# Fitting a minibinder to ribosomal RNA methyltransferase H

The surface this binder covers is built mostly from helices, with a loop alongside them, and it mixes hydrophobic side chains with charged ones. It belongs to ribosomal RNA large subunit methyltransferase H from Clostridia.

Target sequence: MQVNLITIGSLKADYIQRGSDEFSKRLSRYTDLEIIEIKAEKLRSNLSDAEKDKIKKQEAERILKKMSNTAYSIALDYQGKHMTSKGLAKSINNLQLQGYSELDFIIGGTLGLHSQVKDAADHVLSLSNMTFTHEMARLILLEQIYRAFKILNGEEYHR

Starting binder, 87 residues: SEEERLKETQAKLKEYRALHRGFKDLIRKLKKAVEDDPESEEAREFFRFYRGVYKGYLEEFKKEMPPEYEDVQEFLKELEEFLAEVQ

Predicted starting complex, target first:
């Protein structure tokens, strides 16, 4: 199965970049991972709600162009449904059995995801009810995906 | 200018504070996962990993934030206290 991570912006913090590289390396044992970075809009310190919405729409249009028509898509949002590592592993296994060969994970920028992206996605996932930057959310997602694939492969092996 | 420097410091401090709440919740959950299943090497590896990420976050804070401001020193104390909690 191919896993695509569609994300707004790049990693700037060294401690996050190092962690992200580590999990990307570990994931290569189980799946083909591609990270698709989309340019973030520049943000000013005093944006109105209307200006924030316009920026989110611009980022959403770019995201939608990168989403695959044949992939199962999962958007990250703090209001999404929570899922355990075992739950994610079961979901990935079920998607493979349903014939999906690609899985798209979508992470918004600093302002979050516009509703257009969440409405287009097949599932809206929350990593936790904790406050995260988009960089930290990216690291945590990679860890959760790795954990899910490790669980899936362990279950297959022990059968 | 000093006013600009103060404003930049306050903005960065606000960002660090927001992220710290997430770190505390995450690492406490991982610590509990280790306590609930002490034989799980994977749980221990994830706990150590995110504690290491937190240490990097703390070191970046120390390097980036001016130590002469009282609220910076107060938050640094919070960071070090949490690190001690999860050692």
């Amino acid at each position: 199965m191919q896993v695509n991570l569609i994300t707004i912006g790049s990693l700037k913090a060294d401690y996050i970049q190092r962690g992200s590289d580590e999990f990307s390396k570990r994931l290569s044992r189980y799946t083909d991972l591609e990270i698709i970075e989309i340019k973030a809009e520049k943000l000013r310190s005093n944006l109105s709600d209307a200006e924030k919405d316009k920026i989110k729409k611009q980022e959403a249009e770019r995201i939608l162009k990168k989403m695959s028509n044949t992939a199962y898509s999962i958007a990250l949002d703090y209001q999404g449904k929570h899922m355990t590592s075992k739950g994610l592993a079961k979901s990935i296994n079920n998607l493979q059995l349903q014939g999906y060969s690609e899985l798209d994970f979508i992470i918004g920028g600093t302002l979050g995801l516009h509703s257009q992206v969440k409405d287009a996605a097949d599932h809206v996932l929350s990593l936790s009810n904790m406050t995260f930057t988009h960089e930290m959310a990216r690291l945590i997602l990679l860890e959760q995906i790795y954990r899910a694939f490790k669980i899936l492969n362990g279950e297959e092996y022990h059968r | 200018s000093e006013e600009e420097r103060l404003k930049e410091t306050q903005a960065k401090l606000k960002e660090y504070r927001a992220l710290h709440r997430g770190f505390k919740d995450l690492i406490r959950k991982l610590k509990k996962a280790v306590e609930d299943d002490p034989e799980s090497e994977e749980a221990r590896e994830f706990f150590r990993f995110y504690r290491g990420v937190y240490k990097g976050y703390l070191e970046e804070f120390k390097k980036e934030m001016p130590p002469e401001y009282e609220d910076v020193q107060e938050f640094l104390k919070e960071l070090e206290e949490f690190l001690a909690e999860v050692q």

The binder's first helix lies against target M130 and M136. Its second runs across target Y15, G19, F23, L139, E143 and R147, among others.

Structures and outcomes here are all computed, with prediction rather than experiment deciding each ranking. Each candidate makes one replacement in the current lead, the best design so far, and is compared with it.

## 1. Y50R

Predicted binding is reduced by Y50R, in the second helix. The tyrosine rests on target M136 and I140, hydrophobic neighbors that probably suit a ring better than a charge. The arginine variant cannot be placed reliably, and Y50 stays.

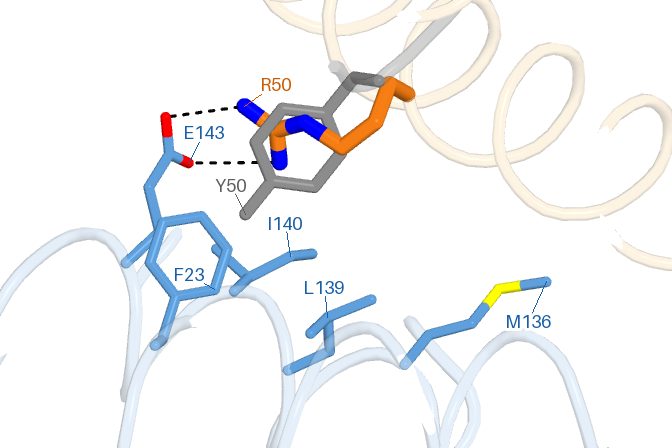
Y50R, with the old side chain in gray, the new one in orange, and target F23, M136, L139, I140 and E143 in blue. Here and below, any dashes link polar atoms that lie close in one sampled model; a bond that most other predictions lack is treated as absent in the text.

## 2. Y57V

Farther along that helix, Y57V ranks lower and is dropped. Binder Y57 leans on target Y15, and a short, branched valine may not reach it, though the variant's position is uncertain.

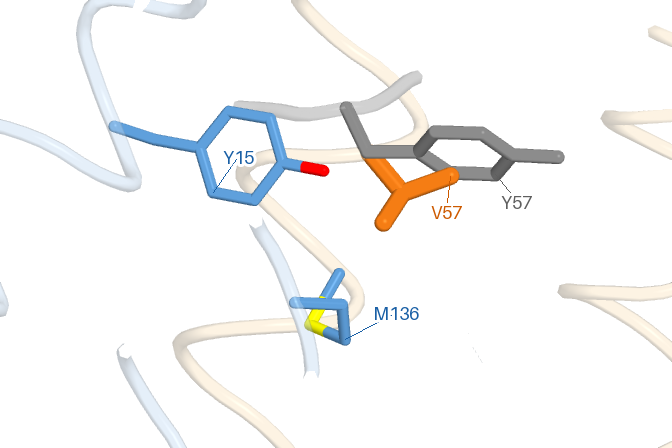
Y57V with target Y15 and M136.

## 3. L19R

L19R, in the first helix, is predicted to bind worse. The leucine only grazes target Y15, T133 and M136. A long, charged side chain may fit poorly there, but there is no dependable structure to check. The binder keeps L19.

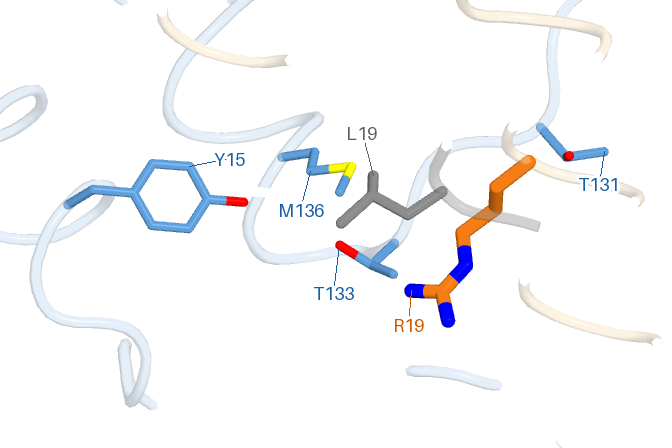
L19R with target Y15, T131, T133 and M136.

## 4. F49A

F49A scores below the current lead and is set aside. From the second helix, the phenylalanine covers target G19, F23 and L139. Glycine leaves room on a helix surface that a ring can fill and alanine probably cannot, although the variant's placement is unresolved.

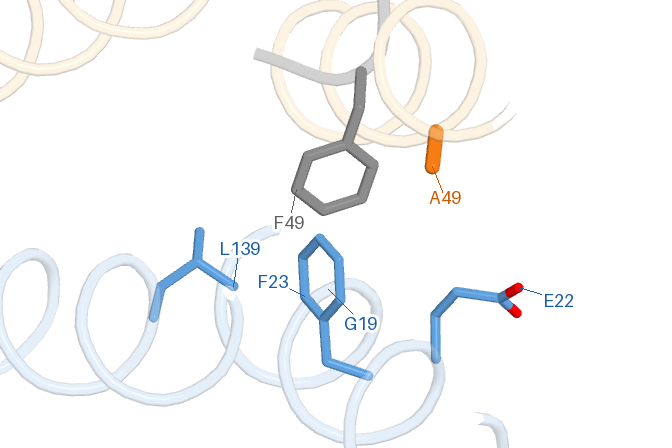
F49A with target G19, E22, F23 and L139.

## 5. F46Y

With F46Y, predicted binding is essentially unchanged. This second-helix ring lies against target E143 and R147, and adding a hydroxyl brings no evident benefit. The tyrosine's own contacts are uncertain, and the replacement is not kept.

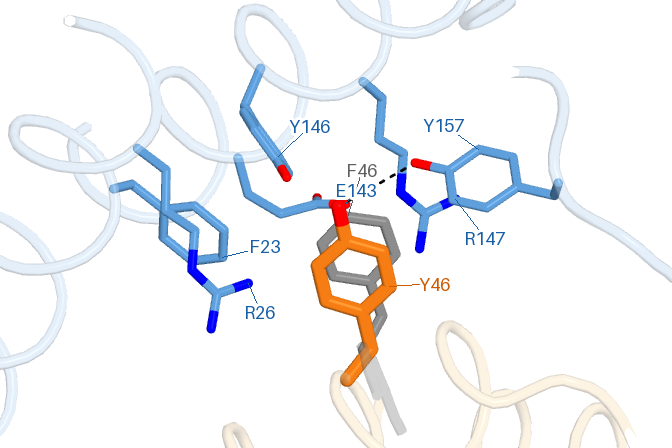
F46Y with target F23, R26, E143, Y146, R147 and Y157.

## 6. K29T

The predicted effect of K29T, in the first helix, is negative. The lysine has no consistent partner on the target and the variant has no reliable placement, so contacts do not explain the loss. The starting design remains the current lead.

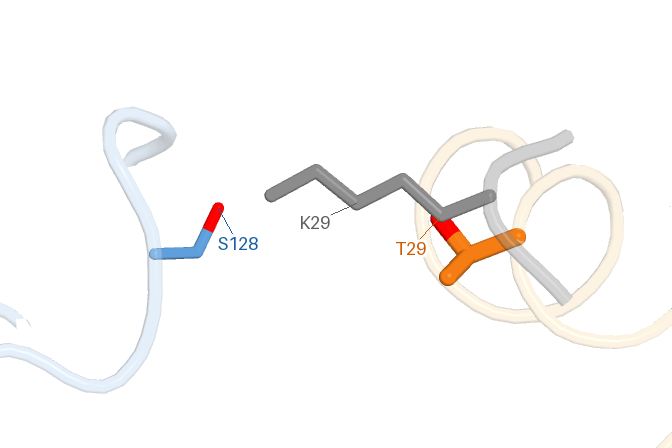
K29T with target S128.

## 7. D25W

D25W improves predicted binding and is carried forward. On the first helix, aspartate touches target M130, whereas tryptophan spreads across S128, M130 and F132 in the target's loop. Its broad ring plausibly buries more of this largely hydrophobic patch. The binder also shifts on the target, so the gain may not be entirely local.

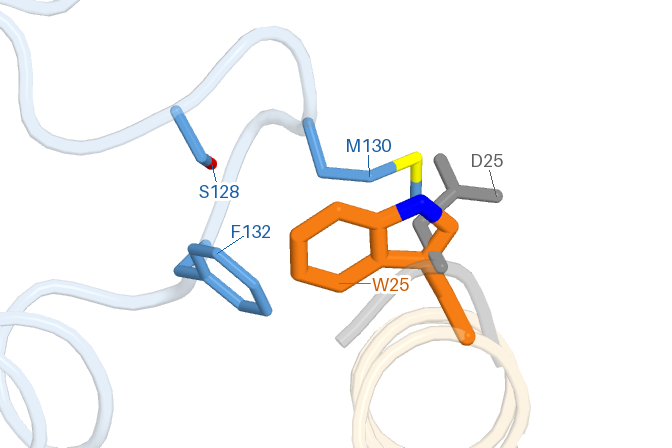
D25W with target S128, M130 and F132.

## 8. E42D

E42D ranks about level with the current lead and is not adopted. In the shifted arrangement, this second-helix glutamate forms a salt bridge with target K150 and touches Y157. The shorter aspartate loses Y157 but keeps the bridge, which may be why little changes.

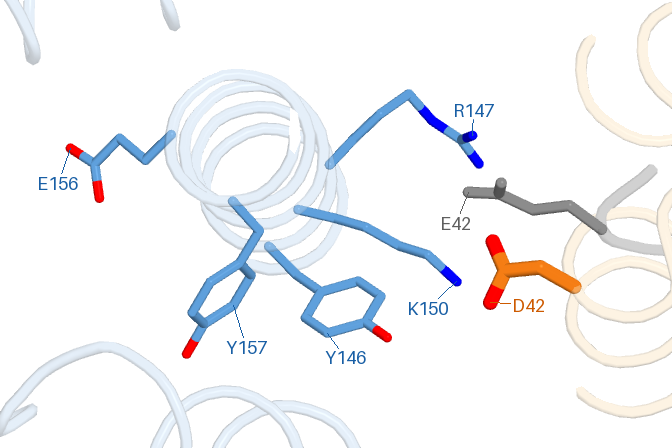
E42D with target Y146, R147, K150, E156 and Y157.

## 9. F23A

In the binder's first helix, F23A reduces predicted binding. The phenylalanine nestles against target Y15 and M136. Trimming it to a methyl group likely sacrifices that packing, though the new complex is too uncertain to confirm this. The ring stays.

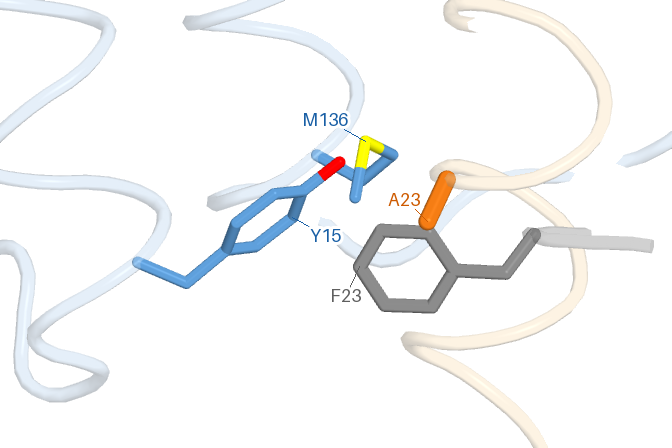
Binder F23A with target Y15 and M136.

## 10. Y50K

Y50K ranks far lower and is discarded. In the current lead, the tyrosine sits against target L139 and E143 and hydrogen bonds to the latter. Lysine might pair with that acid in principle, but no trustworthy arrangement emerges. Together with Y50R, this suggests that a positive charge cannot stand in for the ring and its hydroxyl.

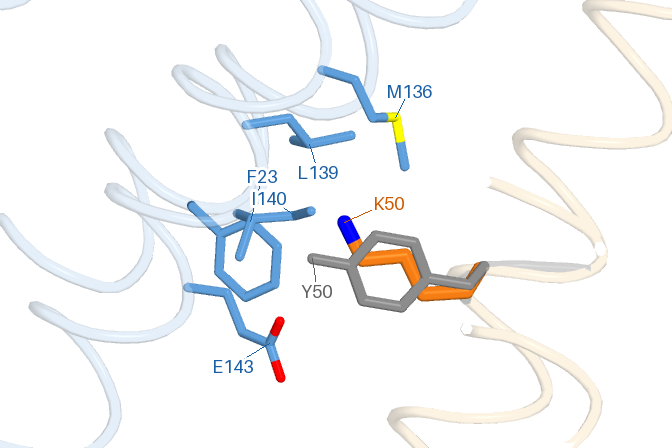
Y50K laid onto the earlier design's pose, with target F23, M136, L139, I140 and E143.

## 11. F46R

F46R is predicted to bind far better and becomes the current lead. The phenylalanine contacts target F23, E143, Y146, R147 and Y157. Arginine keeps only E143 and R147, but forms a salt bridge with E143, while binder E42 gains contact with target R147.

Pairing with the acid seems to be worth more than the broader aromatic packing, even though it brings the new positive charge close to that of target R147.

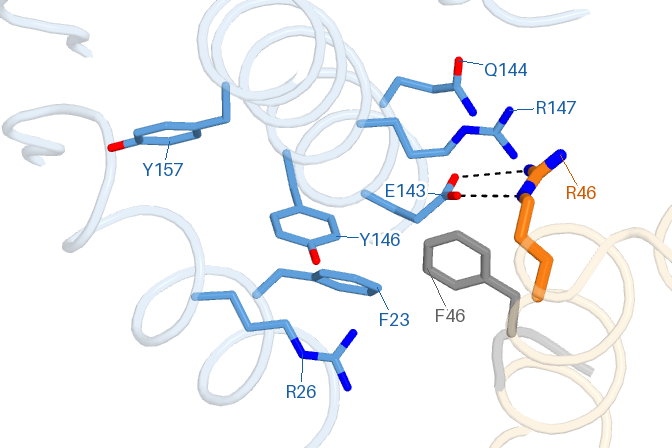
F46R with target F23, R26, E143, Q144, Y146, R147 and Y157.

## 12. G56L

G56L leaves predicted binding about the same. This second-helix glycine only brushes target Y15 and R18. Leucine settles against Y15, but binder V53 loses its contact with target L139, so gain and loss may cancel. Glycine is retained.

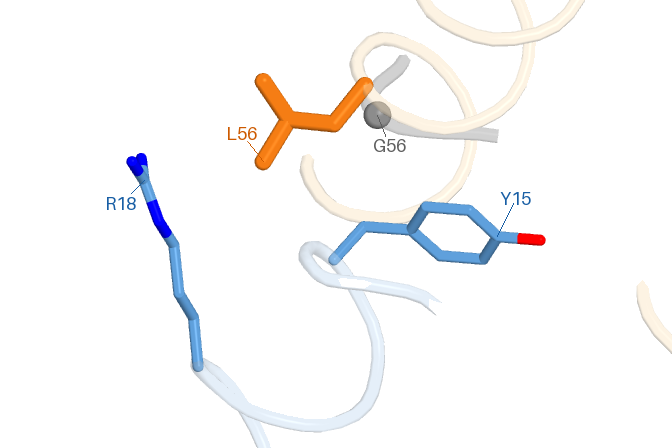
G56L with target Y15 and R18.

## 13. Y57M

Y57M scores above the current lead and is kept. Both side chains lie against target Y15, and binder F23 loses its contact with that residue, so the contacts offer no clear explanation. Flexible methionine may fit the target's ring more comfortably than tyrosine while keeping the reach that valine lacks.

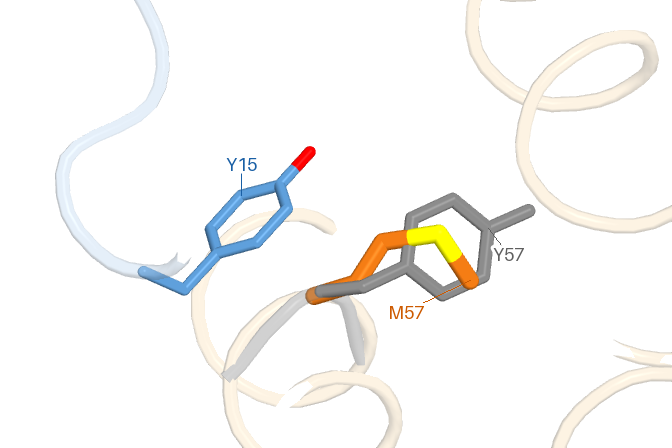
Y57M with target Y15.

## 14. F23D

The predicted effect of binder F23D is strongly negative, so phenylalanine stays. The ring presses on target M136, which aspartate hardly reaches. Binder L19 also loses M136, and binder Y50 trades target L139 for M136. As with alanine, lost hydrophobic bulk is the likely cause, perhaps compounded here by a charge in a nonpolar setting.

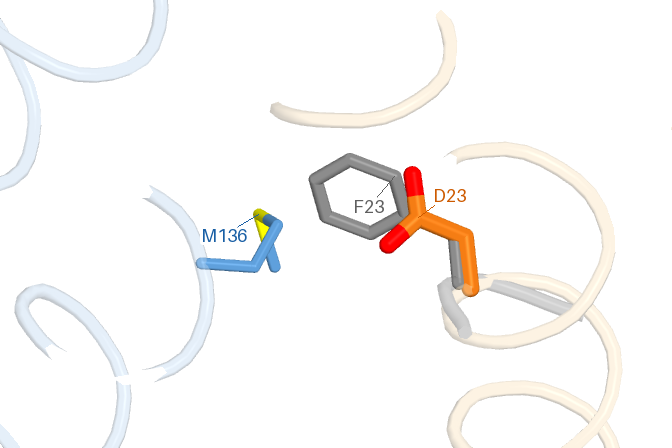
Binder F23D with target M136.

## 15. R46Y

R46Y ranks lower, and arginine remains. Tyrosine still touches target E143 and R147 and adds target F23, but the salt bridge disappears, as does the contact between binder E42 and target R147. This supports the idea that charge pairing matters more here than aromatic surface.

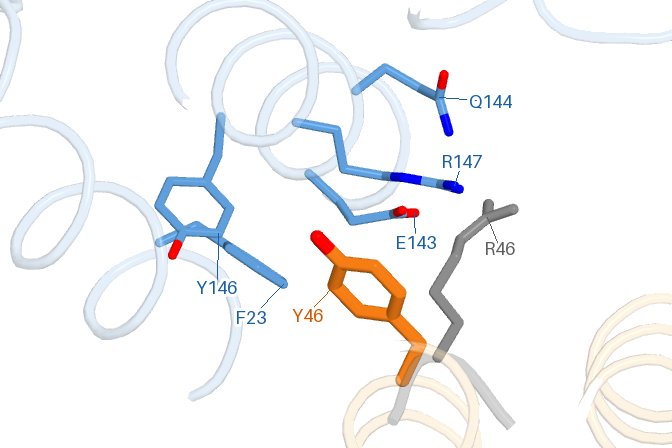
R46Y with target F23, E143, Q144, Y146 and R147.

## 16. F49L

F49L is predicted to bind worse and is not carried forward. Leucine holds on to target F23 but loses G19 and L139. Alongside F49A, this suggests that being hydrophobic is not enough, and that the ring's size and flat shape matter.

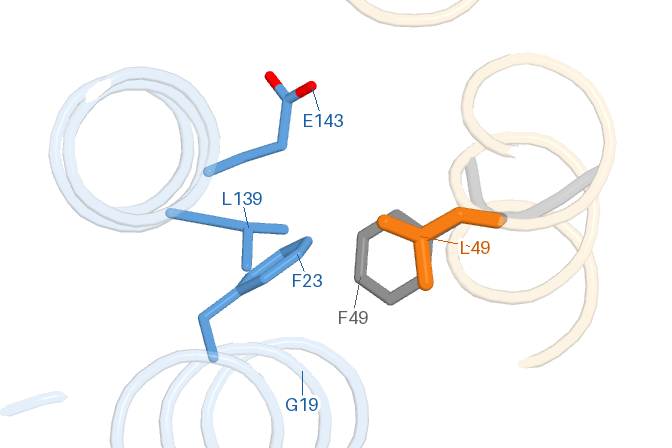
F49L with target G19, F23, L139 and E143.

## What this target wants from a binder

The best design overall carries D25W, F46R and Y57M. It ranks far above the start, and its interface is predicted with confidence.

Final sequence: SEEERLKETQAKLKEYRALHRGFKWLIRKLKKAVEDDPESEEARERFRFYRGVYKGMLEEFKKEMPPEYEDVQEFLKELEEFLAEVQ

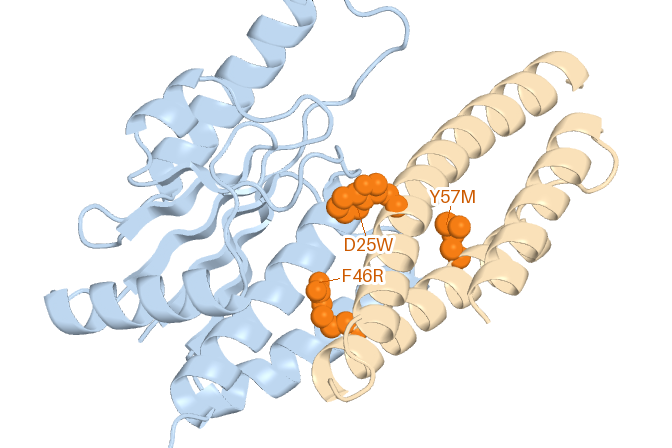
The whole final complex, with the target in pale blue, the binder in pale orange and side chains that differ from the start as orange spheres.

On the binder's first helix, the predictions favor hydrophobic bulk. W25 covers the target loop at S128, M130 and F132, while binder L19 and F23 meet target M136, and binder L26 meets target I140.

On the second helix, they favor arginine at 46 to pair with target E143, and phenylalanine at 49 to span target G19, F23 and L139. Tyrosine at 50 lies against target L139 and I140 and hydrogen bonds to E143, and methionine is the preferred side chain at 57, against target Y15. Binder V53 and E60 also touch target Y15, and binder E45 forms a salt bridge with target R26, but these positions are untested.

The predictions argue against shrinking binder F23 or F49, placing valine at 57 or threonine at 29, and returning to a ring at 46. They also disfavor arginine at 19, aspartate at 23, and arginine or lysine at 50. A new charge appears to help where it finds a partner and leaves the central hydrophobic packing intact.